# Antibody changes at the interface with rat serine protease inhibitor Kazal-type 13

The target was serine protease inhibitor Kazal-type 13 from Rattus norvegicus.

Target sequence (residues cited without a prefix): ALIRSHTFSNWPKPPCKMYYPIDPDYEANCPDVIALVCATNGLNYKNECFFCIDRWEFGPHIEFVKYGKCE

Starting Fv (heavy chain H:, light chain L:, each numbered sequentially): VH: EVQLVESGGGLVQPGRSLRLSCTASGFTFRKYMMSWVRQAPGKGLEWVAEIMRFRKRLHTEYAESVKGRFTISRDDSKSIVYLQMNSLRTEDTALYYCTRDKYVPGENGFTNDPFMDVWGKGTTVTVSS VL: DIQMTQSPSSVSASVGDRVTITCRASQSVSSYLNWYQQKPGKAPKLLIYAASSLQSGVPSRFSGSGSGTDFTLTISSLQPEDFASYFCQQVYSDKDTFGGGTKVEME

All structures and binding outcomes here were computed rather than measured.

## Mutant 1: H:R30I and L:Y92D

Introducing H:R30I and L:Y92D decreased predicted affinity. In CDR-L3, L:Tyr92 had rested on target Pro12 and Pro15 and hydrogen-bonded to Arg4 and the Lys13 backbone, while H:Arg30 in CDR-H1 had no steady partner. A small, charged aspartate is probably a poor substitute for a ring against prolines, but the mutant could not be placed reliably, so its contacts were unknown.

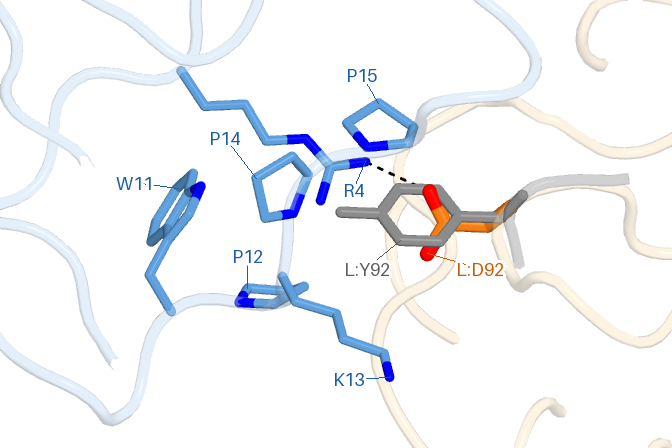
L:Y92D near target Arg4, Pro12, Lys13 and Pro15, with the old side chain gray, the new one orange and target residues blue. Throughout, dashed lines are the polar contacts of just the one model drawn; some don't hold up in repeat predictions, and the text doesn't count them.

## Mutant 2: H:M52F

For the H:M52F variant, predicted binding stayed about the same, and the starting design remained the current lead. Like methionine, phenylalanine at this CDR-H2 position lay against target Tyr20 and Trp56, and it also reached Pro24. H:Tyr103 and H:Thr111 each gave up an interaction with Tyr20, which may have offset the gain.

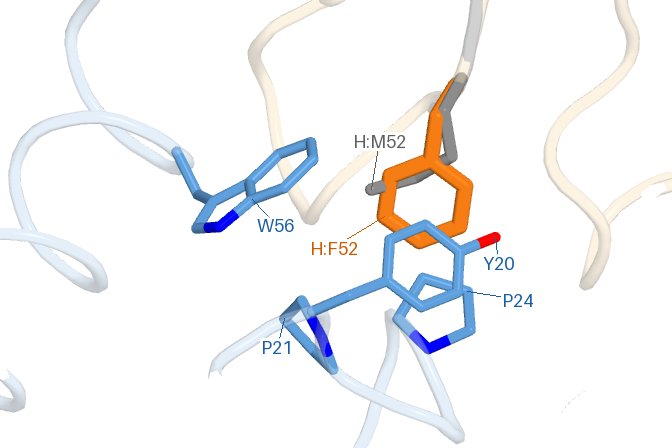
H:M52F with target Tyr20, Pro21, Pro24 and Trp56.

## Mutant 3: H:F110M and L:V91E

Per the model, binding after H:F110M and L:V91E moved downward. In CDR-H3, H:Phe110 had nestled among target Tyr19, Ala28, Asn29, Cys49 and Ile53, whereas methionine met only Pro31 in a shifted pose. L:Glu91 formed a salt bridge with Lys17, which valine had merely grazed. The new charge pair apparently could not make up for the lost aromatic packing, though the changes were not separated.

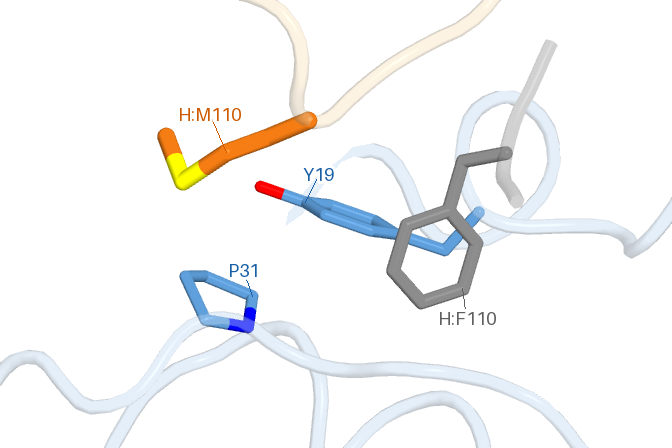
H:F110M with target Tyr19 and Pro31, the old binder overlaid on the new pose.

## Mutant 4: H:Y103F

Introducing H:Y103F increased predicted affinity, and this mutant became the current lead. Without its hydroxyl, the CDR-H3 ring switched from target Tyr20 to Lys17, and the H:Arg53 backbone gained a hydrogen bond to Tyr20. Lysine has a long hydrocarbon stem below its charge, which may suit a fully nonpolar ring.

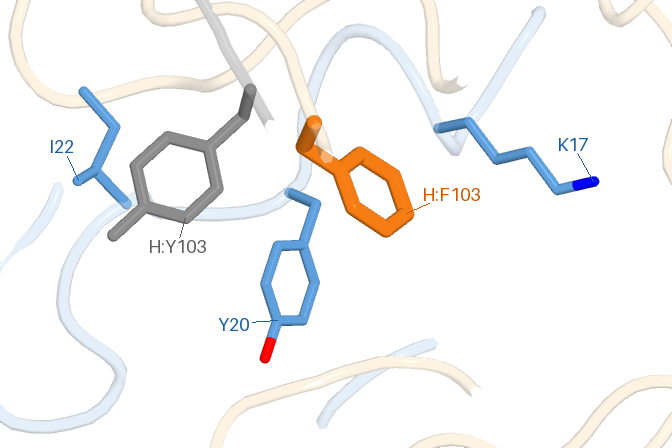
H:Y103F with target Lys17, Tyr20 and Ile22.

## Mutant 5: H:T111F, H:P114E and L:Q27W

For the variant with H:T111F, H:P114E and L:Q27W, modelled binding deteriorated. H:Thr111 in CDR-H3 had hydrogen-bonded to the target Tyr20 backbone and touched Ile22. Phenylalanine lost these contacts and leaned on Lys17 as the pose moved. H:Glu114 replaced proline's packing against Lys17 with a salt bridge, and L:Trp27 in CDR-L1 reached Trp11. The lost backbone bonds plausibly mattered more than these additions.

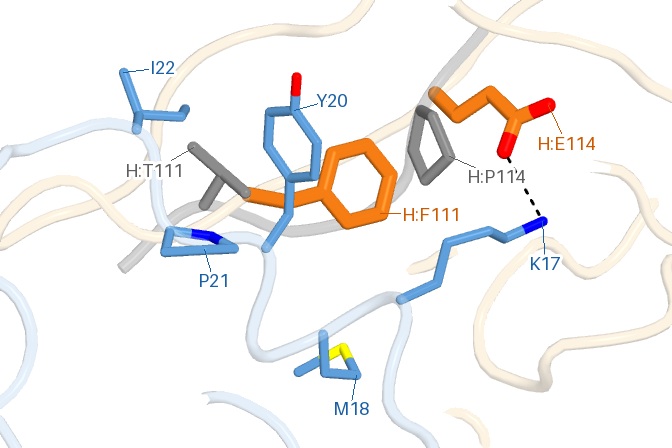
H:T111F and H:P114E with target Lys17, Met18, Tyr20 and Ile22.

## Mutant 6: H:F110M, H:T111M and L:Q27W

Computed binding after H:F110M, H:T111M and L:Q27W fell below that of the current lead. H:Met110 retained only target Tyr19 and Ala28 from the ring's broad footprint. H:Met111 kept the backbone pairing with Tyr20 but lacked the hydroxyl for threonine's side-chain bond. L:Trp27 spread over Asn10, Trp11 and Pro12, where glutamine had hardly made contact, yet this seemingly did not compensate for a looser CDR-H3.

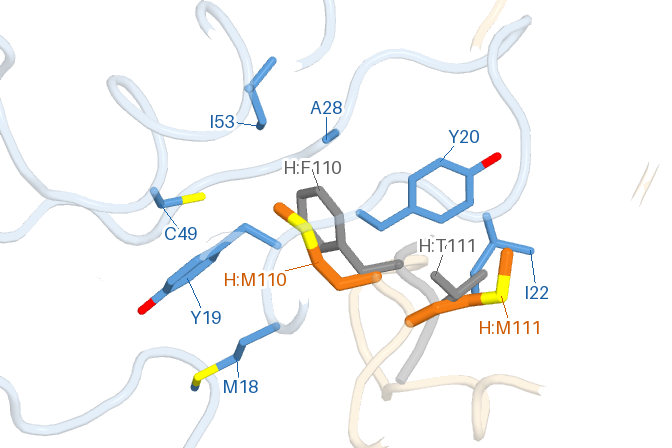
H:F110M and H:T111M with target Tyr19, Tyr20, Ile22 and Ala28.

## Mutant 7: H:F103Y, H:T111D and L:Y32E

Introducing H:F103Y, H:T111D and L:Y32E sharply decreased predicted affinity. Beforehand, H:Phe103 had touched target Lys17, H:Thr111 had held Tyr20 and Ile22, and L:Tyr32 in CDR-L1 had covered Pro15 and Met18. Carboxylates are costly to bury against such nonpolar surfaces, which may explain the drop, but no dependable pose emerged to support that reading.

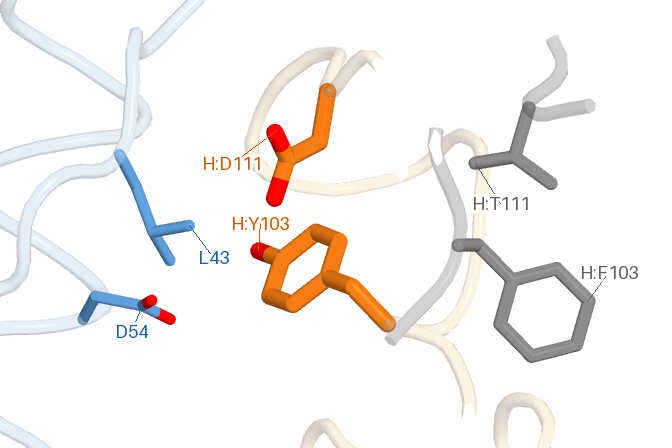
H:T111D and H:F103Y with target Leu43 and Asp54, the old binder overlaid on the new pose.

## Mutant 8: H:F110Q and H:T111M

For the variant with H:F110Q and H:T111M, binding was predicted to weaken. The pose changed, and H:Gln110 left the patch around target Tyr19 and Cys49 for Ala1, Leu2 and Pro31. H:Met111 touched Leu2, Met18 and Tyr19 but lost threonine's hydrogen bonds to Tyr20, and H:Gly109 no longer paired with the Ile22 backbone. Together, the flexible side chains seem to have anchored the loop less well.

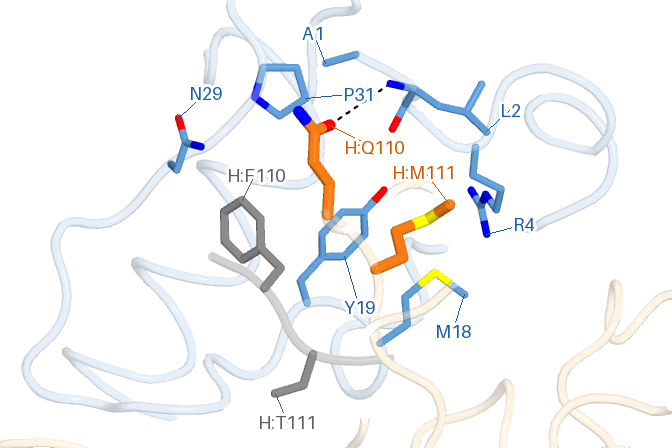
H:F110Q and H:T111M with target Ala1, Leu2, Met18, Tyr19 and Pro31, the old binder overlaid on the new pose.

## Mutant 9: H:M52F, H:F103Y and H:G109D

Per the model, binding after H:M52F, H:F103Y and H:G109D moved neither clearly up nor down, so the current lead stood. H:Phe52 added target Trp56 to the existing Tyr20 contact, and H:Tyr103 returned to Tyr20 while bonding to the Lys17 backbone. H:Asp109 lost glycine's backbone bond to Ile22 and found no stable replacement. Gains and losses may have cancelled.

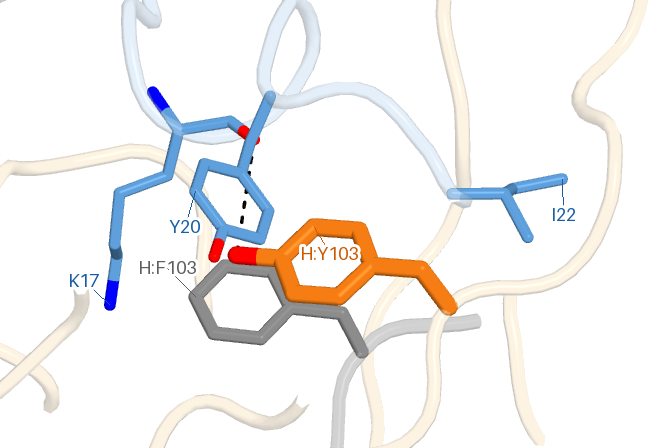
H:F103Y with target Lys17, Tyr20 and Ile22.

## Mutant 10: H:R57N and H:F110Y

Introducing H:R57N and H:F110Y raised predicted affinity, and both were carried forward. In a shifted pose, H:Tyr110 kept target Tyr19, Asn29 and Cys49, added Pro31, and bonded through its backbone to Tyr26. In CDR-H2, H:Asn57 only brushed the stretch from Trp56 to Pro60, where arginine had packed and hydrogen-bonded. That makes tyrosine, still aromatic but more polar at its tip, the likelier contributor, although this pair alone could not establish it.

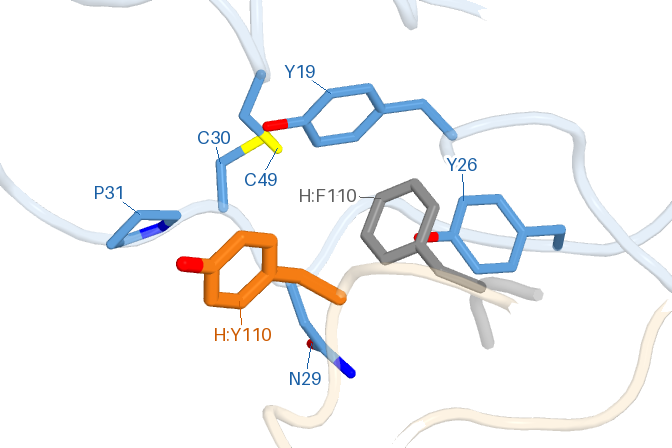
H:F110Y with target Tyr19, Tyr26, Asn29, Pro31 and Cys49, the old binder overlaid on the new pose.

## Mutant 11: H:M52I, H:F54Y and H:N57I

For the variant with H:M52I, H:F54Y and H:N57I, modelled binding improved, and all three CDR-H2 changes entered the current lead. H:Ile52 preserved the contacts with target Tyr20 and Trp56. H:Tyr54 kept phenylalanine's packing and added a hydrogen bond to Glu57, while H:Ile57 settled onto Phe58 and Gly59, which asparagine had only skimmed. Both a donor beside a carboxylate and a nonpolar group beside a ring make chemical sense, but their contributions were not isolated.

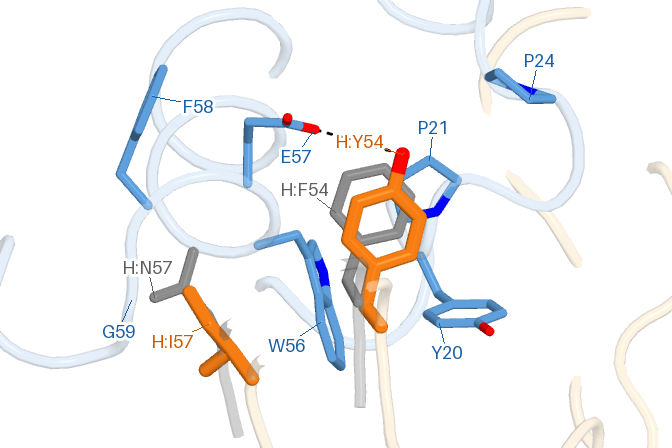
H:F54Y and H:N57I with target Tyr20, Trp56, Glu57, Phe58 and Gly59.

## Mutant 12: H:P114I

Computed binding after H:P114I stayed roughly level with the current lead, and the change was not kept. Isoleucine maintained this CDR-H3 position's contact with target Lys17 and extended to Met18. Meanwhile, H:Phe103 came off Lys17 and H:Tyr110 off Pro31, so the packing seems mostly to have been redistributed.

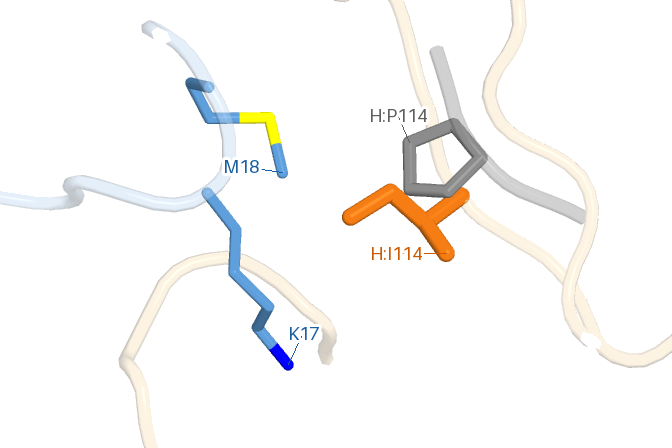
H:P114I with target Lys17 and Met18.

## Mutant 13: H:Y54N

Introducing H:Y54N left predicted affinity essentially unchanged, and the current lead retained tyrosine. Asparagine still touched target Tyr20 but gave up the ring's wider packing and its bond to Glu57. It hydrogen-bonded to the Trp56 backbone instead, and the H:Arg53 backbone regained its bond to Tyr20. Well-placed polar contacts could apparently stand in for a ring here.

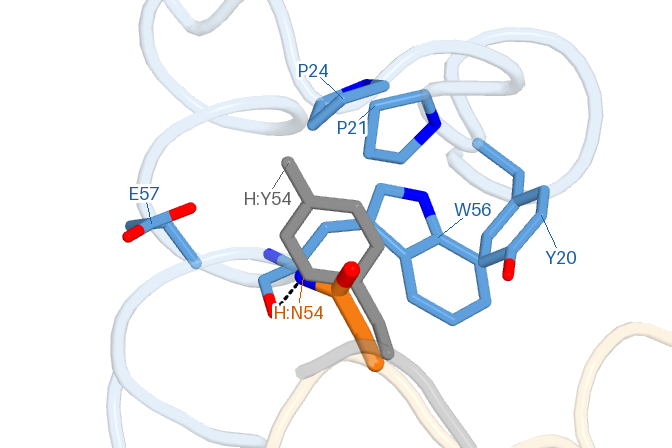
H:Y54N with target Tyr20, Pro21, Trp56 and Glu57.

## Mutant 14: H:Y110F

For the H:Y110F variant, predicted binding deteriorated. Phenylalanine held on to target Tyr19 and Cys49 but exchanged Leu2 and Pro31 for Ala28 and Ile53, and the backbone bond to Tyr26 disappeared. This reversal isolated the benefit of tyrosine. Because the lost bond came from the binder's backbone, the hydroxyl may have acted indirectly, by influencing where the ring and loop sat.

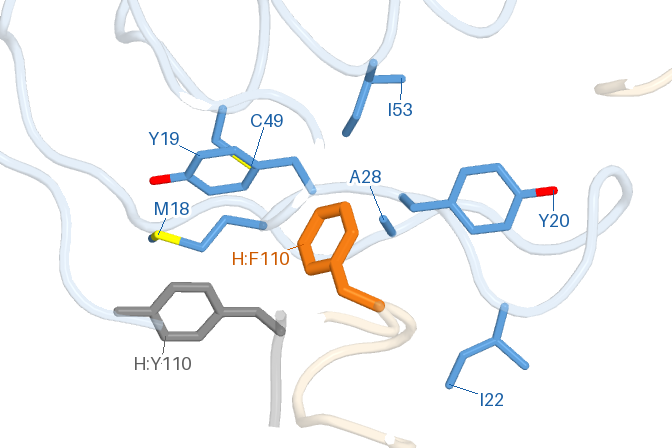
H:Y110F with target Tyr19, Ala28, Cys49 and Ile53, the old binder overlaid on the new pose.

## Mutant 15: H:I52Y, H:R55K and H:P105Y

Per the model, binding after H:I52Y, H:R55K and H:P105Y moved steeply downward. H:Tyr52 still met target Tyr20 and Trp56, H:Lys55 kept the Glu57 salt bridge and added one to Glu27, and H:Tyr105 lay against Ile22, which proline had scarcely reached. H:Tyr54 did lose its Tyr20 packing and Glu57 hydrogen bond, but the contacts do not explain so large a fall. Crowding in CDR-H2 or lost proline rigidity in CDR-H3 are possibilities.

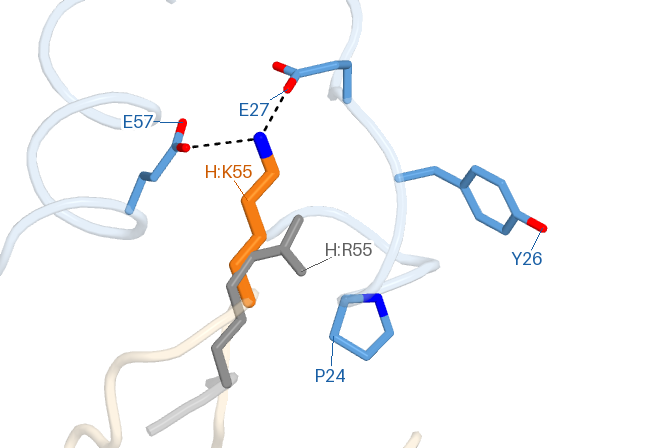
H:R55K with target Pro24, Tyr26, Glu27 and Glu57.

## Mutant 16: H:Y54R, L:Y32F and L:Y92L

Introducing H:Y54R, L:Y32F and L:Y92L lowered predicted affinity. H:Arg54 formed a salt bridge with target Glu57 but left Trp56, and L:Phe32 stayed on Met18. L:Leu92 kept Pro15 while losing tyrosine's Met18 contact and hydrogen bond to Arg4. Since H:Tyr54 had already proved replaceable, the loss of L:Tyr92 is a reasonable, though unconfirmed, suspect.

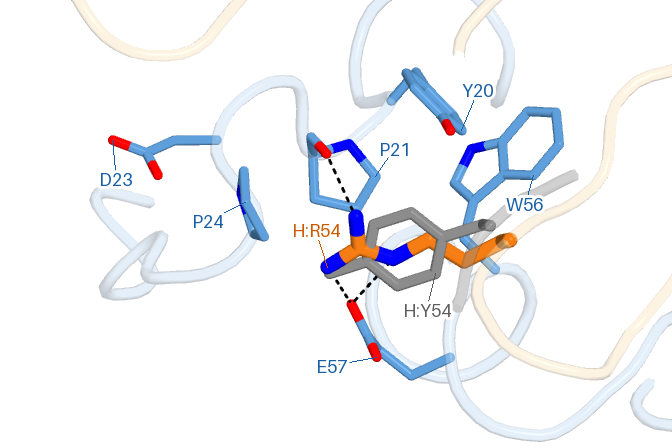
H:Y54R with target Tyr20, Pro21, Trp56 and Glu57.

## Mutant 17: H:N112K

For the H:N112K variant, binding was predicted to decline. In CDR-H3, H:Asn112 had hydrogen-bonded to the backbones of target Met18 and Tyr20 while fitting against Ile22 and Tyr26. Lysine made only glancing contact with Met18, the pose shifted, and H:Ile57 lifted off Phe58 and Gly59. A long, charged side chain probably could not reproduce the short amide's close fit against the backbone.

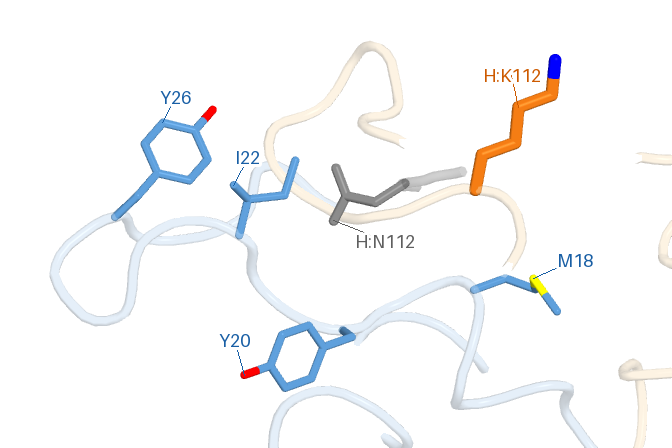
H:N112K with target Met18, Tyr20, Ile22 and Tyr26.

## Mutant 18: H:E107P and L:D96W

Modelled binding after H:E107P and L:D96W slipped slightly below that of the current lead. Neither H:Glu107 nor its proline replacement engaged the target consistently. In CDR-L3, L:Trp96 replaced aspartate's salt bridge to target Lys17 with packing, while H:Phe103 and H:Pro114 lost touch with that lysine. The bulky ring may have sacrificed a charge pair only to displace existing contacts.

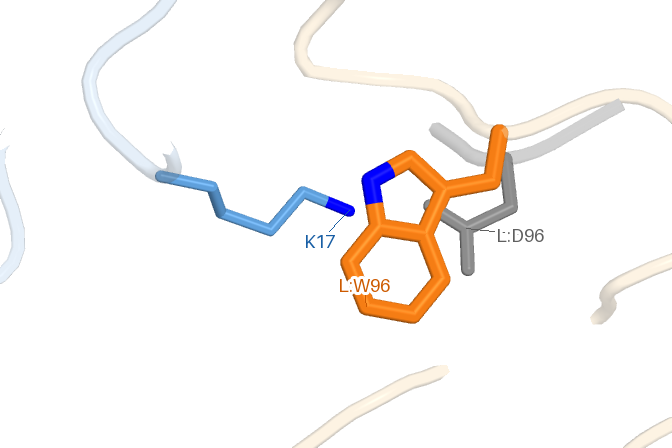
L:D96W with target Lys17.

## The final design and what the target wants

Mutant 11 was the best overall, carrying H:M52I, H:F54Y, H:R57I, H:Y103F and H:F110Y relative to the start. Its predicted binding was far better than the starting design's, with moderate confidence in the modelled interface.

Final sequence: VH: EVQLVESGGGLVQPGRSLRLSCTASGFTFRKYMMSWVRQAPGKGLEWVAEIIRYRKILHTEYAESVKGRFTISRDDSKSIVYLQMNSLRTEDTALYYCTRDKFVPGENGYTNDPFMDVWGKGTTVTVSS VL: DIQMTQSPSSVSASVGDRVTITCRASQSVSSYLNWYQQKPGKAPKLLIYAASSLQSGVPSRFSGSGSGTDFTLTISSLQPEDFASYFCQQVYSDKDTFGGGTKVEME

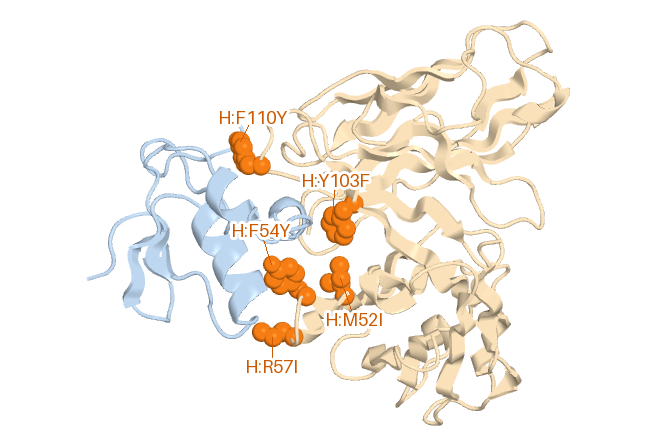
The whole final complex, with the target pale blue, the binder pale orange and side chains that differ from the start as orange spheres.

The predictions favored a CDR-H3 fitted closely along target Lys17 to Ile22. Single changes supported phenylalanine over tyrosine at H:103, tyrosine over phenylalanine at H:110 against Tyr19, Pro31 and Cys49, and asparagine over lysine at H:112 beside the target backbone. Small, polar H:Thr111 also looked worth keeping, though it was only ever replaced alongside other changes.

In CDR-H2, the favored combination placed nonpolar side chains at H:52, against Tyr20 and Trp56, and at H:57, against Phe58 and Gly59, with H:Arg55 pairing with Glu57. H:54 accepted either tyrosine or asparagine as a hydrogen-bonding residue. Elsewhere, H:Glu50 and L:Asp96 met the charge of Lys17, H:114 tolerated proline or isoleucine beside it, and L:Tyr32 and L:Tyr92 covered the Pro15 and Met18 patch.

The predictions disfavored mutants that removed the ring at H:110 or L:92, put acids against nonpolar patches, or combined tyrosines at H:52 and H:105 with lysine at H:55, although all of that evidence came from grouped changes. Extra salt bridges to Lys17 and added contacts at the edge of the site did not rescue predicted binding when the central CDR-H3 contacts were disturbed.